Student: What is the target?

Tutor: A putative acetyltransferase from Saliniramus, possibly just one domain of it. The binder is a 94-residue minibinder.

Student: These are the starting sequences.

Target: MSSLTIRPATAQDTPALVALIDALNRHEAALTDDRRTDFAAARECLASLDARIARTGGGVNVAQCQGDIVGMISWVIEEGEPYLQAHLRRYALITDLVVAGERRGSGIGGALIGSVEDAARAQALPRLAITVLAANQAAIDAYRTQGFVDDMRIMMKSL

Binder: LAELERLLEESEDFDVEEIIDEFYELNRKKIAGMSPSDRGLFAFKILVAIQKFAEEAIGDEELFNDFMNAASDELIKLFRKDKNKSSLFLVFFR

Predicted structure:
């Protein structure tokens, strides 16, 4: 029986975080043709994420199983447009969710999402959002199982 | 991973592809016996260990990134090449 711990990331986790983001970028490159797949991109992504968290709030949690990092989740605090009702305008936005190794039915993704739900509730945030590539049906299905519903679409037209 | 760290420390020219190939061959039976999920985790752990070594051993950022690109590419190649391990990679969401 493996023991799963969800906890805030520490500085010692940085190599694992960069490796997870690198894997995520490479995975998404198979779904859309606009992704960088070099390791420097993953380092830049983490640096950009850290800067966003420092500016807006949010965090990074890791999933750890028997001493091994097996996943990560990151989120930022967003302030929506003035047309949103004031009590719904601030929300948590999940920016990255990566699970190392395919473990269907293991619940690692759900546990990671749940940790952000808890953090958002502790800050009295009313909503949690996530973005997903339209081509990533597996992620879309997983988010629906976790209670997410479709909100809006960004559509691309090549020029 | 102690074997990998020794191979990394003993390398004079930092040919990370050769180091990964040698480590893979030393562990071929162990890897063949792993589930697809465990192989993905093993490959990920190898990459993290290589990154930690490189952070201490390579000061130049461009050389570091080239080293890590080579390591990542070789790991993907080797772990995908094992044909009964088609699900080598991670369940990803963004």
């Amino acid at each position: 029986m493996s023991s799963l711990t969800i906890r805030p990331a520490t500085a010692q986790d940085t190599p694992a975080l960069v490796a997870l983001i690198d894997a995520l970028n490479r995975h998404e490159a198979a779904l859309t043709d606009d992704r960088r797949t070099d390791f420097a991109a993953a380092r830049e992504c983490l640096a950009s994420l850290d800067a966003r968290i420092a500016r807006t709030g949010g965090g990074v949690n890791v999933a750890q199983c028997q001493g091994d990092i097996v996943g990560m989740i990151s989120w930022v605090i967003e302030e929506g447009e003035p047309y949103l009702q004031a009590h719904l305008r601030r929300y948590a936005l999940i920016t990255d969710l990566v699970v190392a190794g395919e473990r269907r039915g293991s619940g690692i993704g759900g546990a990671l999402i749940g940790s952000v739900e808890d953090a958002a509730r502790a800050q009295a945030l009313p909503r949690l959002a996530i973005t997903v590539l339209a081509a990533n049906q597996a992620a879309i299905d997983a988010y629906r199982t976790q209670g997410f519903v479709d909100d809006m679409r960004i559509m691309m037209k090549s020029l | 991973l102690a074997e990998l760290e020794r191979l990394l420390e003993e390398s004079e020219d930092f040919d990370v592809e050769e180091i990964i190939d040698e480590f893979y061959e030393l562990n071929r039976k162990k890897i063949a016996g792993m589930s697809p999920s465990d192989r993905g985790l093993f490959a990920f752990k190898i990459l993290v260990a290589i990154q930690k070594f490189a952070e201490e051993a390579i000061g130049d950022e461009e050389l570091f990134n080239d080293f890590m690109n080579a390591a990542s590419d070789e790991l993907i190649k080797l772990f995908r090449k094992d044909k009964n391990k088609s699900s080598l990679f991670l369940v990803f969401f963004r």

Where do they meet?

Tutor: The binder's third and fourth helices lie against the target's helical surface around Ala19, Arg26 and Phe39, while its tail pairs as a strand with target Leu97 and Val99. All structures and binding effects here are computed, and none is an experimental measurement. Each variant is compared with the template, the best design so far.

Student: What happens with the binder changes p.Leu41Asp, p.Phe44Tyr, p.Glu61Tyr and p.Phe64Val?

Tutor: The variant is computed to be strongly unfavorable, with no reliable pose. Phe44 originally covers target Ala16, Ala19 and Leu20, and Phe64 meets target Phe39 and Arg43. Adding polarity near the first patch or removing bulk from the second could hurt, but the effects are inseparable.

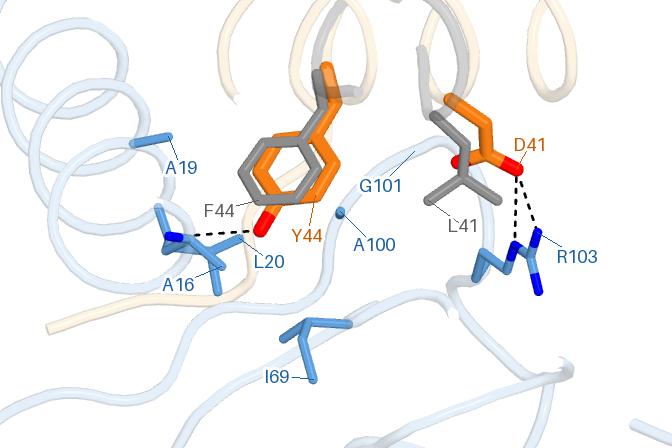
Changes p.Phe44Tyr and p.Leu41Asp near target Ala19, Leu20 and Ala100, with old side chains gray, new ones orange and target residues blue. The close-ups each come from a single predicted structure, whose polar contacts are dashed; the text counts only contacts that most of the models share.

Student: And p.Ala32Glu with p.Phe44Leu?

Tutor: This pair is computed to be favorable and becomes the template. Leu44 gives up target Ala16 but keeps Ala19 and Leu20, and binder Asn69 gains a hydrogen bond to target Arg26. Position 32 has no lasting contact either way, so leucine's fit is the likelier cause, though it is not isolated.

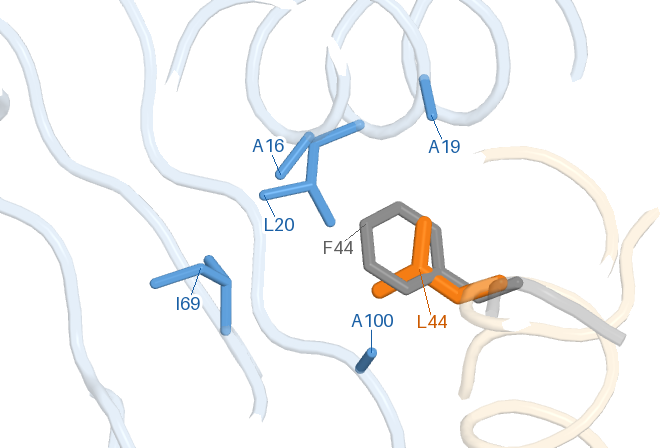
Change p.Phe44Leu beside target Ala16, Ala19 and Leu20.

Student: What about p.Met68His and p.Phe92Ile?

Tutor: They are computed to be highly unfavorable. His68 still meets target Phe39, but is more polar than methionine. Ile92 keeps target Leu24, His27 and Val98 while losing Ala23, perhaps underfilling the ring's space. Binder Asn69 and Ser72 also lose their hydrogen bonds to target Arg26.

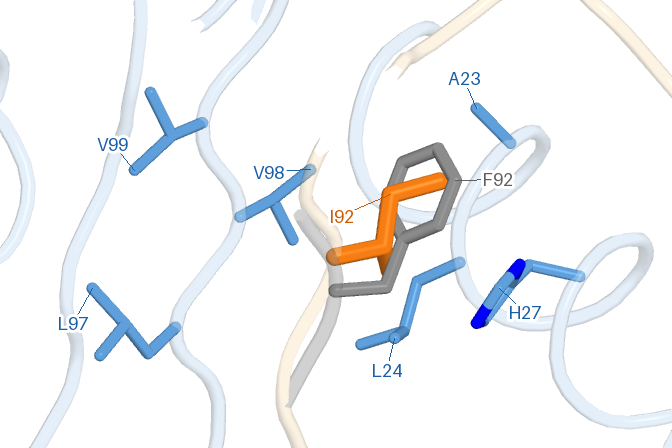
Change p.Phe92Ile among target Ala23, Leu24, His27 and Val98.

Student: How do p.Leu44Met, p.Leu47Ile, p.Asp73Glu and p.Phe89Ala fare?

Tutor: The set is computed to be about neutral, so the template stays. Met44 preserves leucine's nonpolar contacts. Ile47 only grazes target Ala19, Glu73 loses the salt bridge to target Arg26, and Ala89 leaves target Ala23 and Ala100. The contacts don't explain why these losses cost so little.

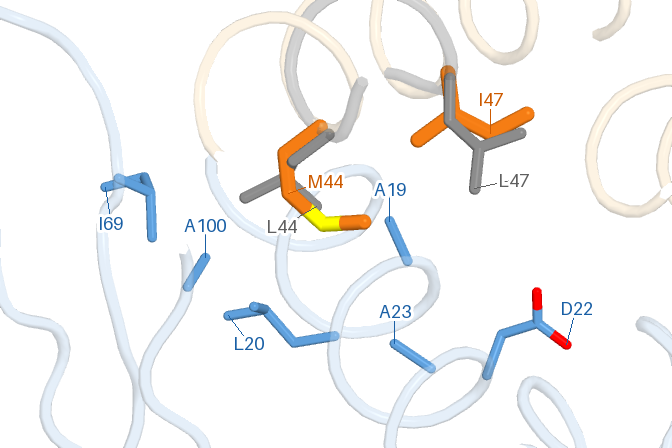
Changes p.Leu44Met and p.Leu47Ile near target Ala19 and Leu20.

Student: And p.Leu41Gln with p.Asp73Tyr?

Tutor: These are computed to be essentially neutral and are not kept. Like leucine, Gln41 touches target Val70 and Ala100, and it adds a hydrogen bond to the latter's backbone. Tyr73 abandons target Arg26, again suggesting that this salt bridge is dispensable.

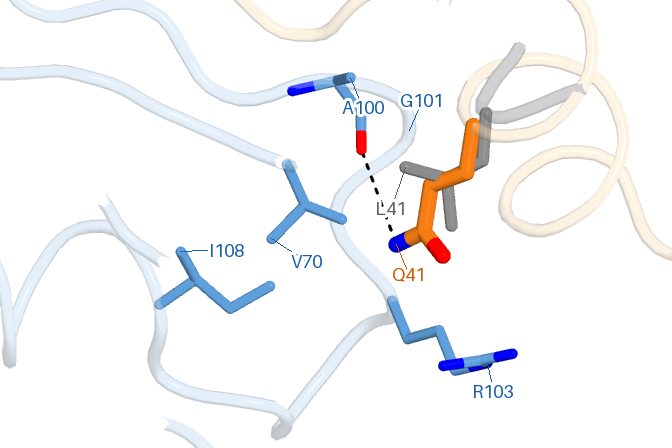
Change p.Leu41Gln beside target Val70 and Ala100.

Student: What follows from p.Lys52Arg, p.Ser72Glu, p.Leu90Met and p.Phe92Trp?

Tutor: The combination is computed to be unfavorable. Trp92 leaves phenylalanine's site for target Leu97, Gly109 and Ala142. Glu72 forms a salt bridge with target Arg26 but brings negative charge near target Asp22, where serine made a hydrogen bond. These shifts may outweigh Arg52's new bond to the target Gln12 backbone and Met90's closer contact with target Val99.

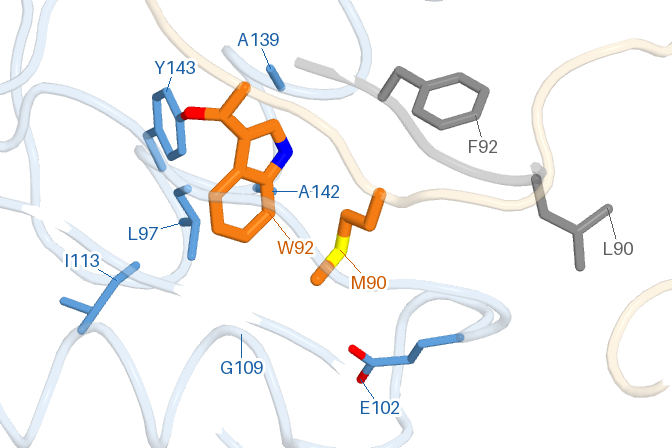
Changes p.Phe92Trp and p.Leu90Met near target Leu97, Gly109 and Ala142, with the old binder laid onto the new pose.

Student: What of p.Leu44Asn and p.Leu47Lys?

Tutor: Together they are computed to be unfavorable. Lys47 keeps target Ala19 and gains a salt bridge with target Asp22, but Asn44 scarcely reaches Ala19 and Leu20. A short polar side chain probably covers that greasy patch poorly.

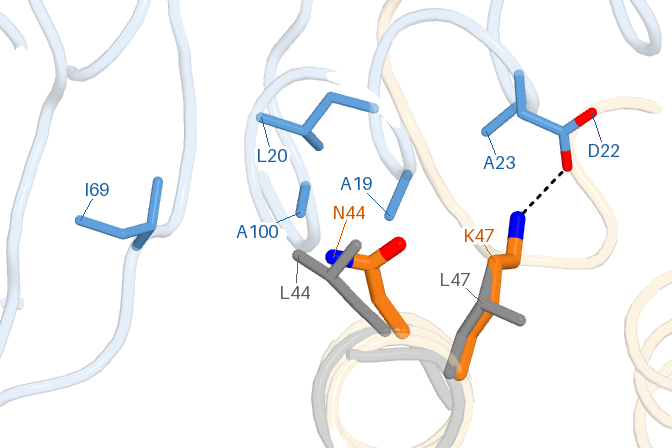
Changes p.Leu47Lys and p.Leu44Asn near target Ala19, Leu20 and Asp22.

Student: And p.Leu44Phe with p.Leu90Val?

Tutor: The effect is computed to be strongly unfavorable. Phe44 adds target Ala16 and Ala100 to leucine's contacts, and Val90 settles against target Glu102, yet binder Asn69 loses its bond to target Arg26. The larger ring may shift how the helices sit, although valine could share the blame.

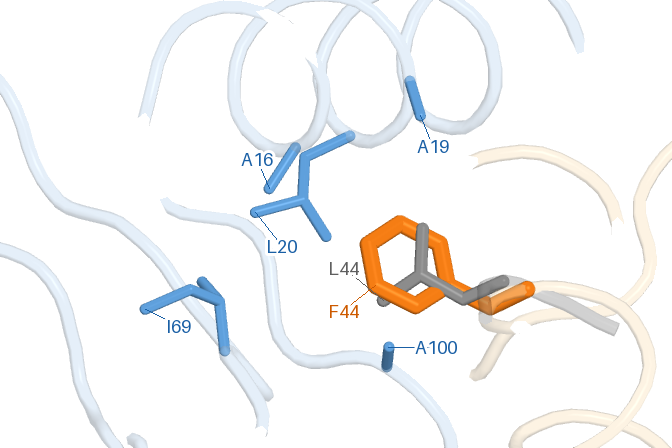
Change p.Leu44Phe beside target Ala16, Ala19, Leu20 and Ala100.

Student: What do p.Met68Phe, p.Asn69Trp, p.Ser72His and p.Val91Phe do?

Tutor: They are computed to be very unfavorable, leaving the pose uncertain. In the template, Met68 touches target Phe39, Asn69 and Ser72 hydrogen-bond to target Arg26, and Val91 pairs with target Val99. Rings at all these positions may crowd the interface.

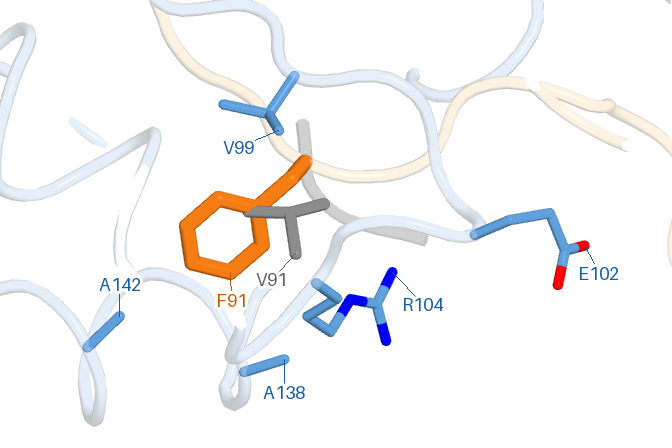
Change p.Val91Phe near target Val99 and Glu102.

Student: How about p.Met68Trp and p.Arg94Gly?

Tutor: This variant is computed to be strongly unfavorable and cannot be placed with confidence. Arg94 forms salt bridges with target Glu28 and Asp96 and a hydrogen bond with Asn25, which glycine has no side chain to supply. Tryptophan may also be too bulky beside target Phe39.

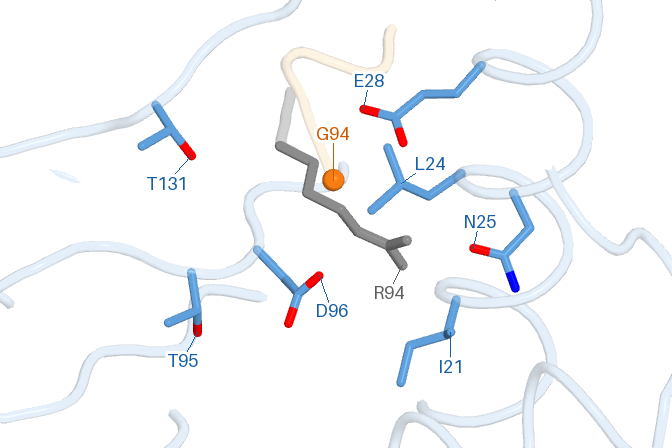
Change p.Arg94Gly near target Asn25, Glu28 and Asp96.

Student: And p.Glu61Gln with p.Asn65Arg?

Tutor: The pair is computed to be highly unfavorable. Position 61 stays marginal, but Arg65 loses asparagine's contact with target Ala40 and hydrogen bond to target Arg43. It approaches target Arg36 instead, so repulsion between positive charges is a plausible cost.

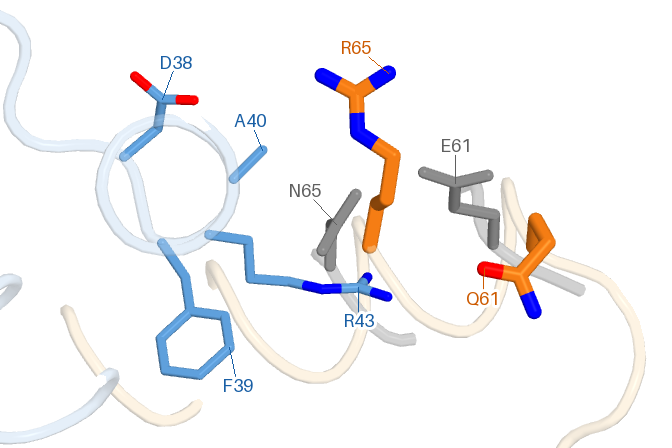
Changes p.Asn65Arg and p.Glu61Gln near target Ala40 and Arg43.

Student: What about p.Leu47Ala and p.Ser72Tyr?

Tutor: These are computed to be unfavorable. Ala47 no longer reaches target Ala19. Tyr72 lies against target Ala19, Asp22 and Phe39, but gives up serine's hydrogen bonds to Asp22 and Arg26. The added bulk apparently doesn't make up for the losses.

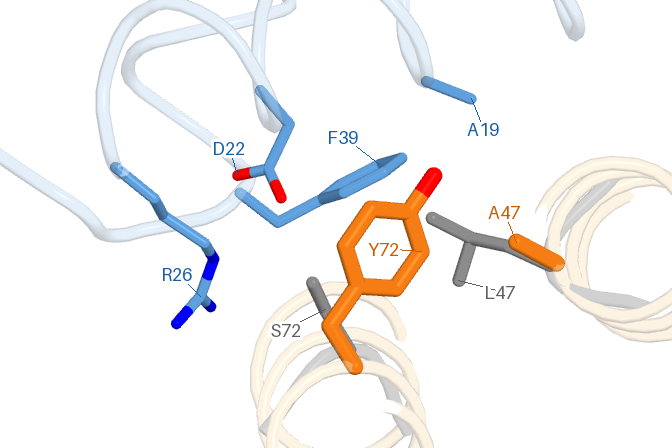
Changes p.Ser72Tyr and p.Leu47Ala near target Ala19, Asp22, Arg26 and Phe39.

Student: And p.Ser37Ala, p.Leu44Asp, p.Lys52Ala and p.Phe93Trp?

Tutor: The set is computed to be strongly unfavorable, without a dependable pose. Asp44 would put charge against nonpolar target Ala19 and Leu20, and Trp93 may overfill the space by target Leu97 and Tyr143. The alanines also trim side chains that touched target Gly101 and Pro15. No single cause can be established.

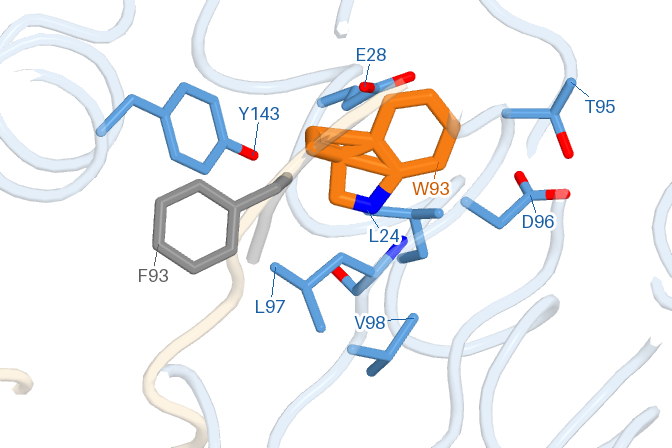
Change p.Phe93Trp near target Leu97 and Tyr143.

Student: What happens with p.Leu41Val and p.Glu61Asp?

Tutor: They are computed to be favorable, and both enter the template. Asp61 forms a salt bridge with target Arg43, which glutamate only brushed; the shorter chain seems to position the charge better. Val41 keeps target Val70 and trades Ala100 and Gly101 for target Asp68. Either change may contribute.

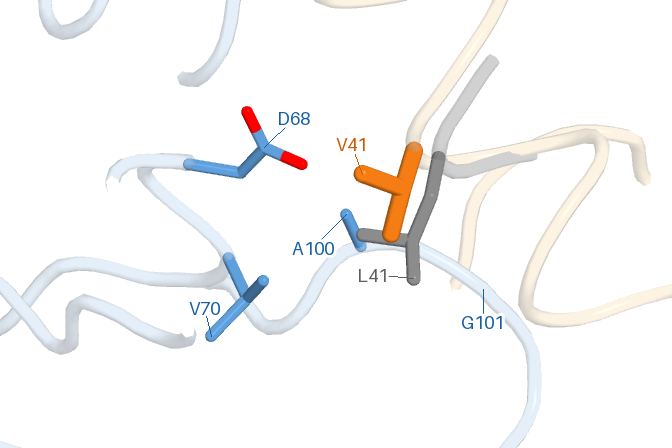
Change p.Leu41Val near target Asp68, Val70 and Ala100.

Student: And p.Lys52Met, p.Asn69Trp, p.Asp73Asn and p.Leu90Phe?

Tutor: This combination is computed to be very unfavorable, with no trustworthy pose. The old residues at 52, 73 and 90 meet target Pro15, Arg26 and Glu102, respectively. Asn69 bonds to target Arg26 and the Phe39 backbone, and both variants with Trp69 lose their pose, making it a suspect.

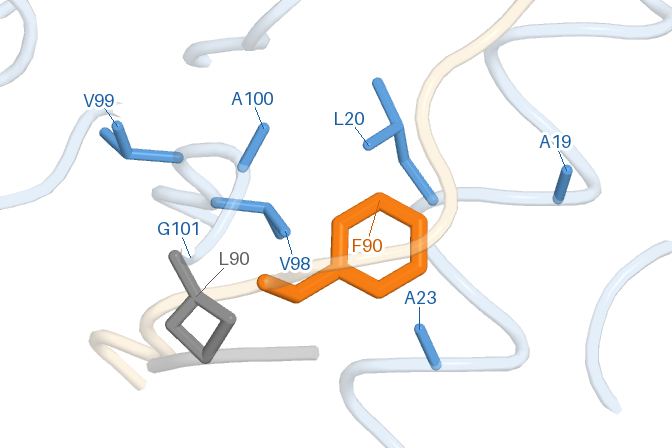
Change p.Leu90Phe near target Val99, Ala100 and Gly101.

Student: What of p.Ser37Gly, p.Met68Leu, p.Leu90His and p.Phe93Tyr?

Tutor: The set is computed to be favorable and is carried forward whole. Gly37 loses target Arg103, while Leu68 keeps target Phe39 and His90 keeps target Glu102. Tyr93 retains the backbone pairing with target Leu97 and contact with Ala139 and Tyr143, exchanging Ile130 and Val132 for Ala142. The contacts don't clearly explain the gain.

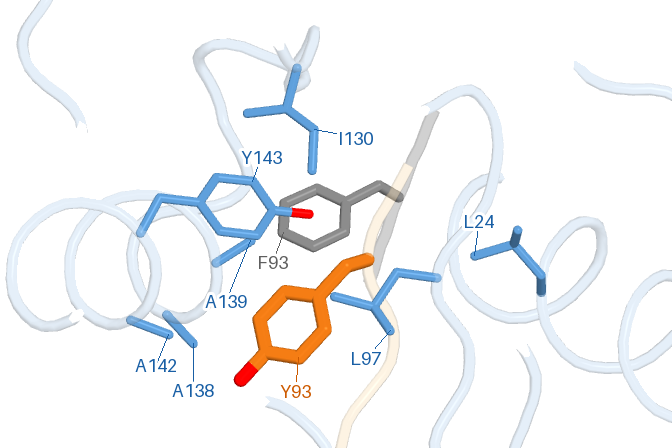
Change p.Phe93Tyr among target Leu97, Ala139, Ala142 and Tyr143.

Student: How do p.Gly37Ser, p.Leu44Phe, p.Asp61Glu and p.His90Ser fare?

Tutor: They are computed to be strongly unfavorable. Ser37 gains a hydrogen bond to the target Gly101 backbone, and Phe44 adds target Ala16 and Ile69. However, Glu61 loses the salt bridge to target Arg43, and Ser90 retreats from target Glu102. Once more, phenylalanine's extra contact at 44 accompanies a poorer prediction.

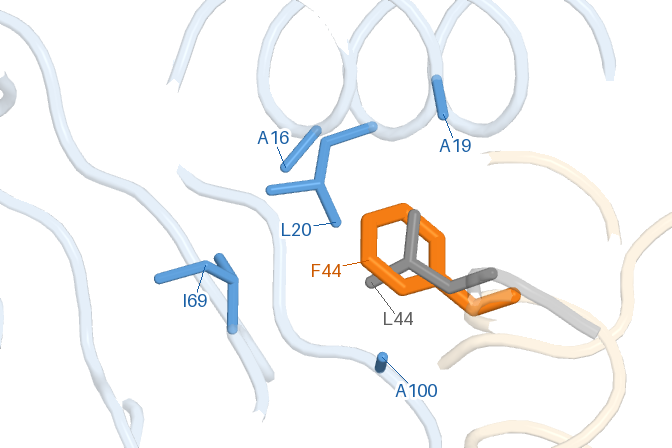
Change p.Leu44Phe beside target Ala16, Ala19, Leu20 and Ile69.

Student: And p.Lys45Pro, p.Leu47Met, p.Phe64Tyr and p.Tyr93Glu?

Tutor: The variant is computed to be highly unfavorable. Pro45 loses the salt bridge to target Asp68 and may distort the binder's helix. Glu93 loses the pairing with target Leu97, keeping only Tyr143, probably because charge suits this nonpolar site poorly. Met47 adds target Phe39, and Tyr64 still meets target Arg43.

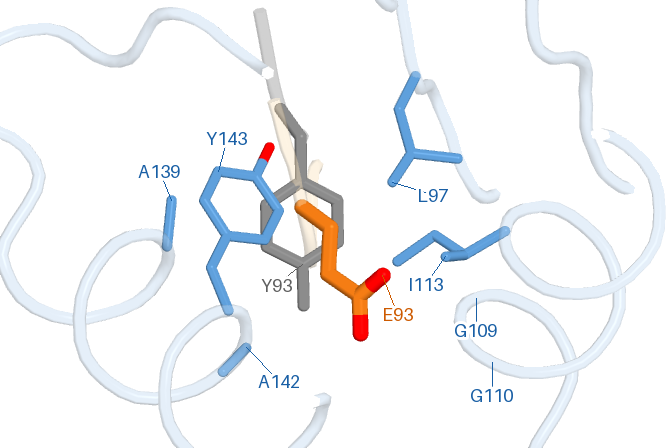
Change p.Tyr93Glu near target Leu97, Ala139, Ala142 and Tyr143.

Student: Which design is best overall?

Tutor: The template carrying p.Ala32Glu, p.Ser37Gly, p.Leu41Val, p.Phe44Leu, p.Glu61Asp, p.Met68Leu, p.Leu90His and p.Phe93Tyr. It is computed to be far more favorable than the start, with a confidently predicted interface.

Its sequence is: LAELERLLEESEDFDVEEIIDEFYELNRKKIEGMSPGDRGVFALKILVAIQKFAEEAIGDDELFNDFLNAASDELIKLFRKDKNKSSLFHVFYR

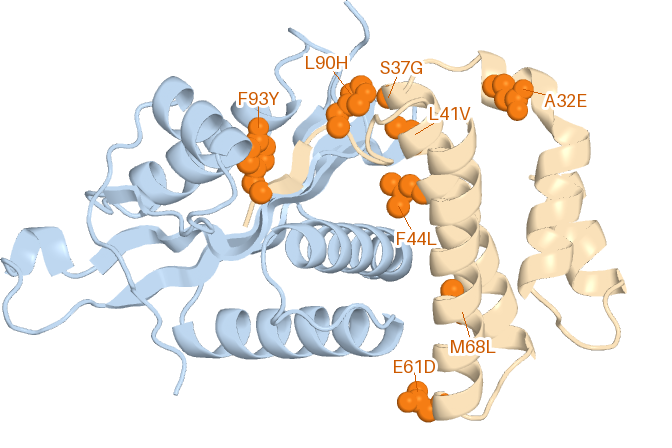
The whole final complex, with the target pale blue, the binder pale orange and side chains that differ from the start as orange spheres.

Student: So what does this target want from a binder?

Tutor: The predictions favor moderate nonpolar side chains on the helices: leucine at binder 44 against target Ala19 and Leu20, and leucine or methionine at binder 68 against target Phe39. They favor compact polar residues nearby, with Asp61 and Asn65 facing target Arg43, and Asn69 and Ser72 bonding to target Arg26.

In the tail, they favor backbone pairing through binder 91 and 93, phenylalanine at 92 by target Leu24 and His27, tyrosine or phenylalanine at 93 by target Tyr143, and Arg94 reaching target Glu28 and Asp96.

Because the changes come in groups, these preferences are inferences. The predictions argue against rings or short polar residues at binder 44, positive charge at 65, rings at 68, bulk at 69 and 72, and negative charge at 93.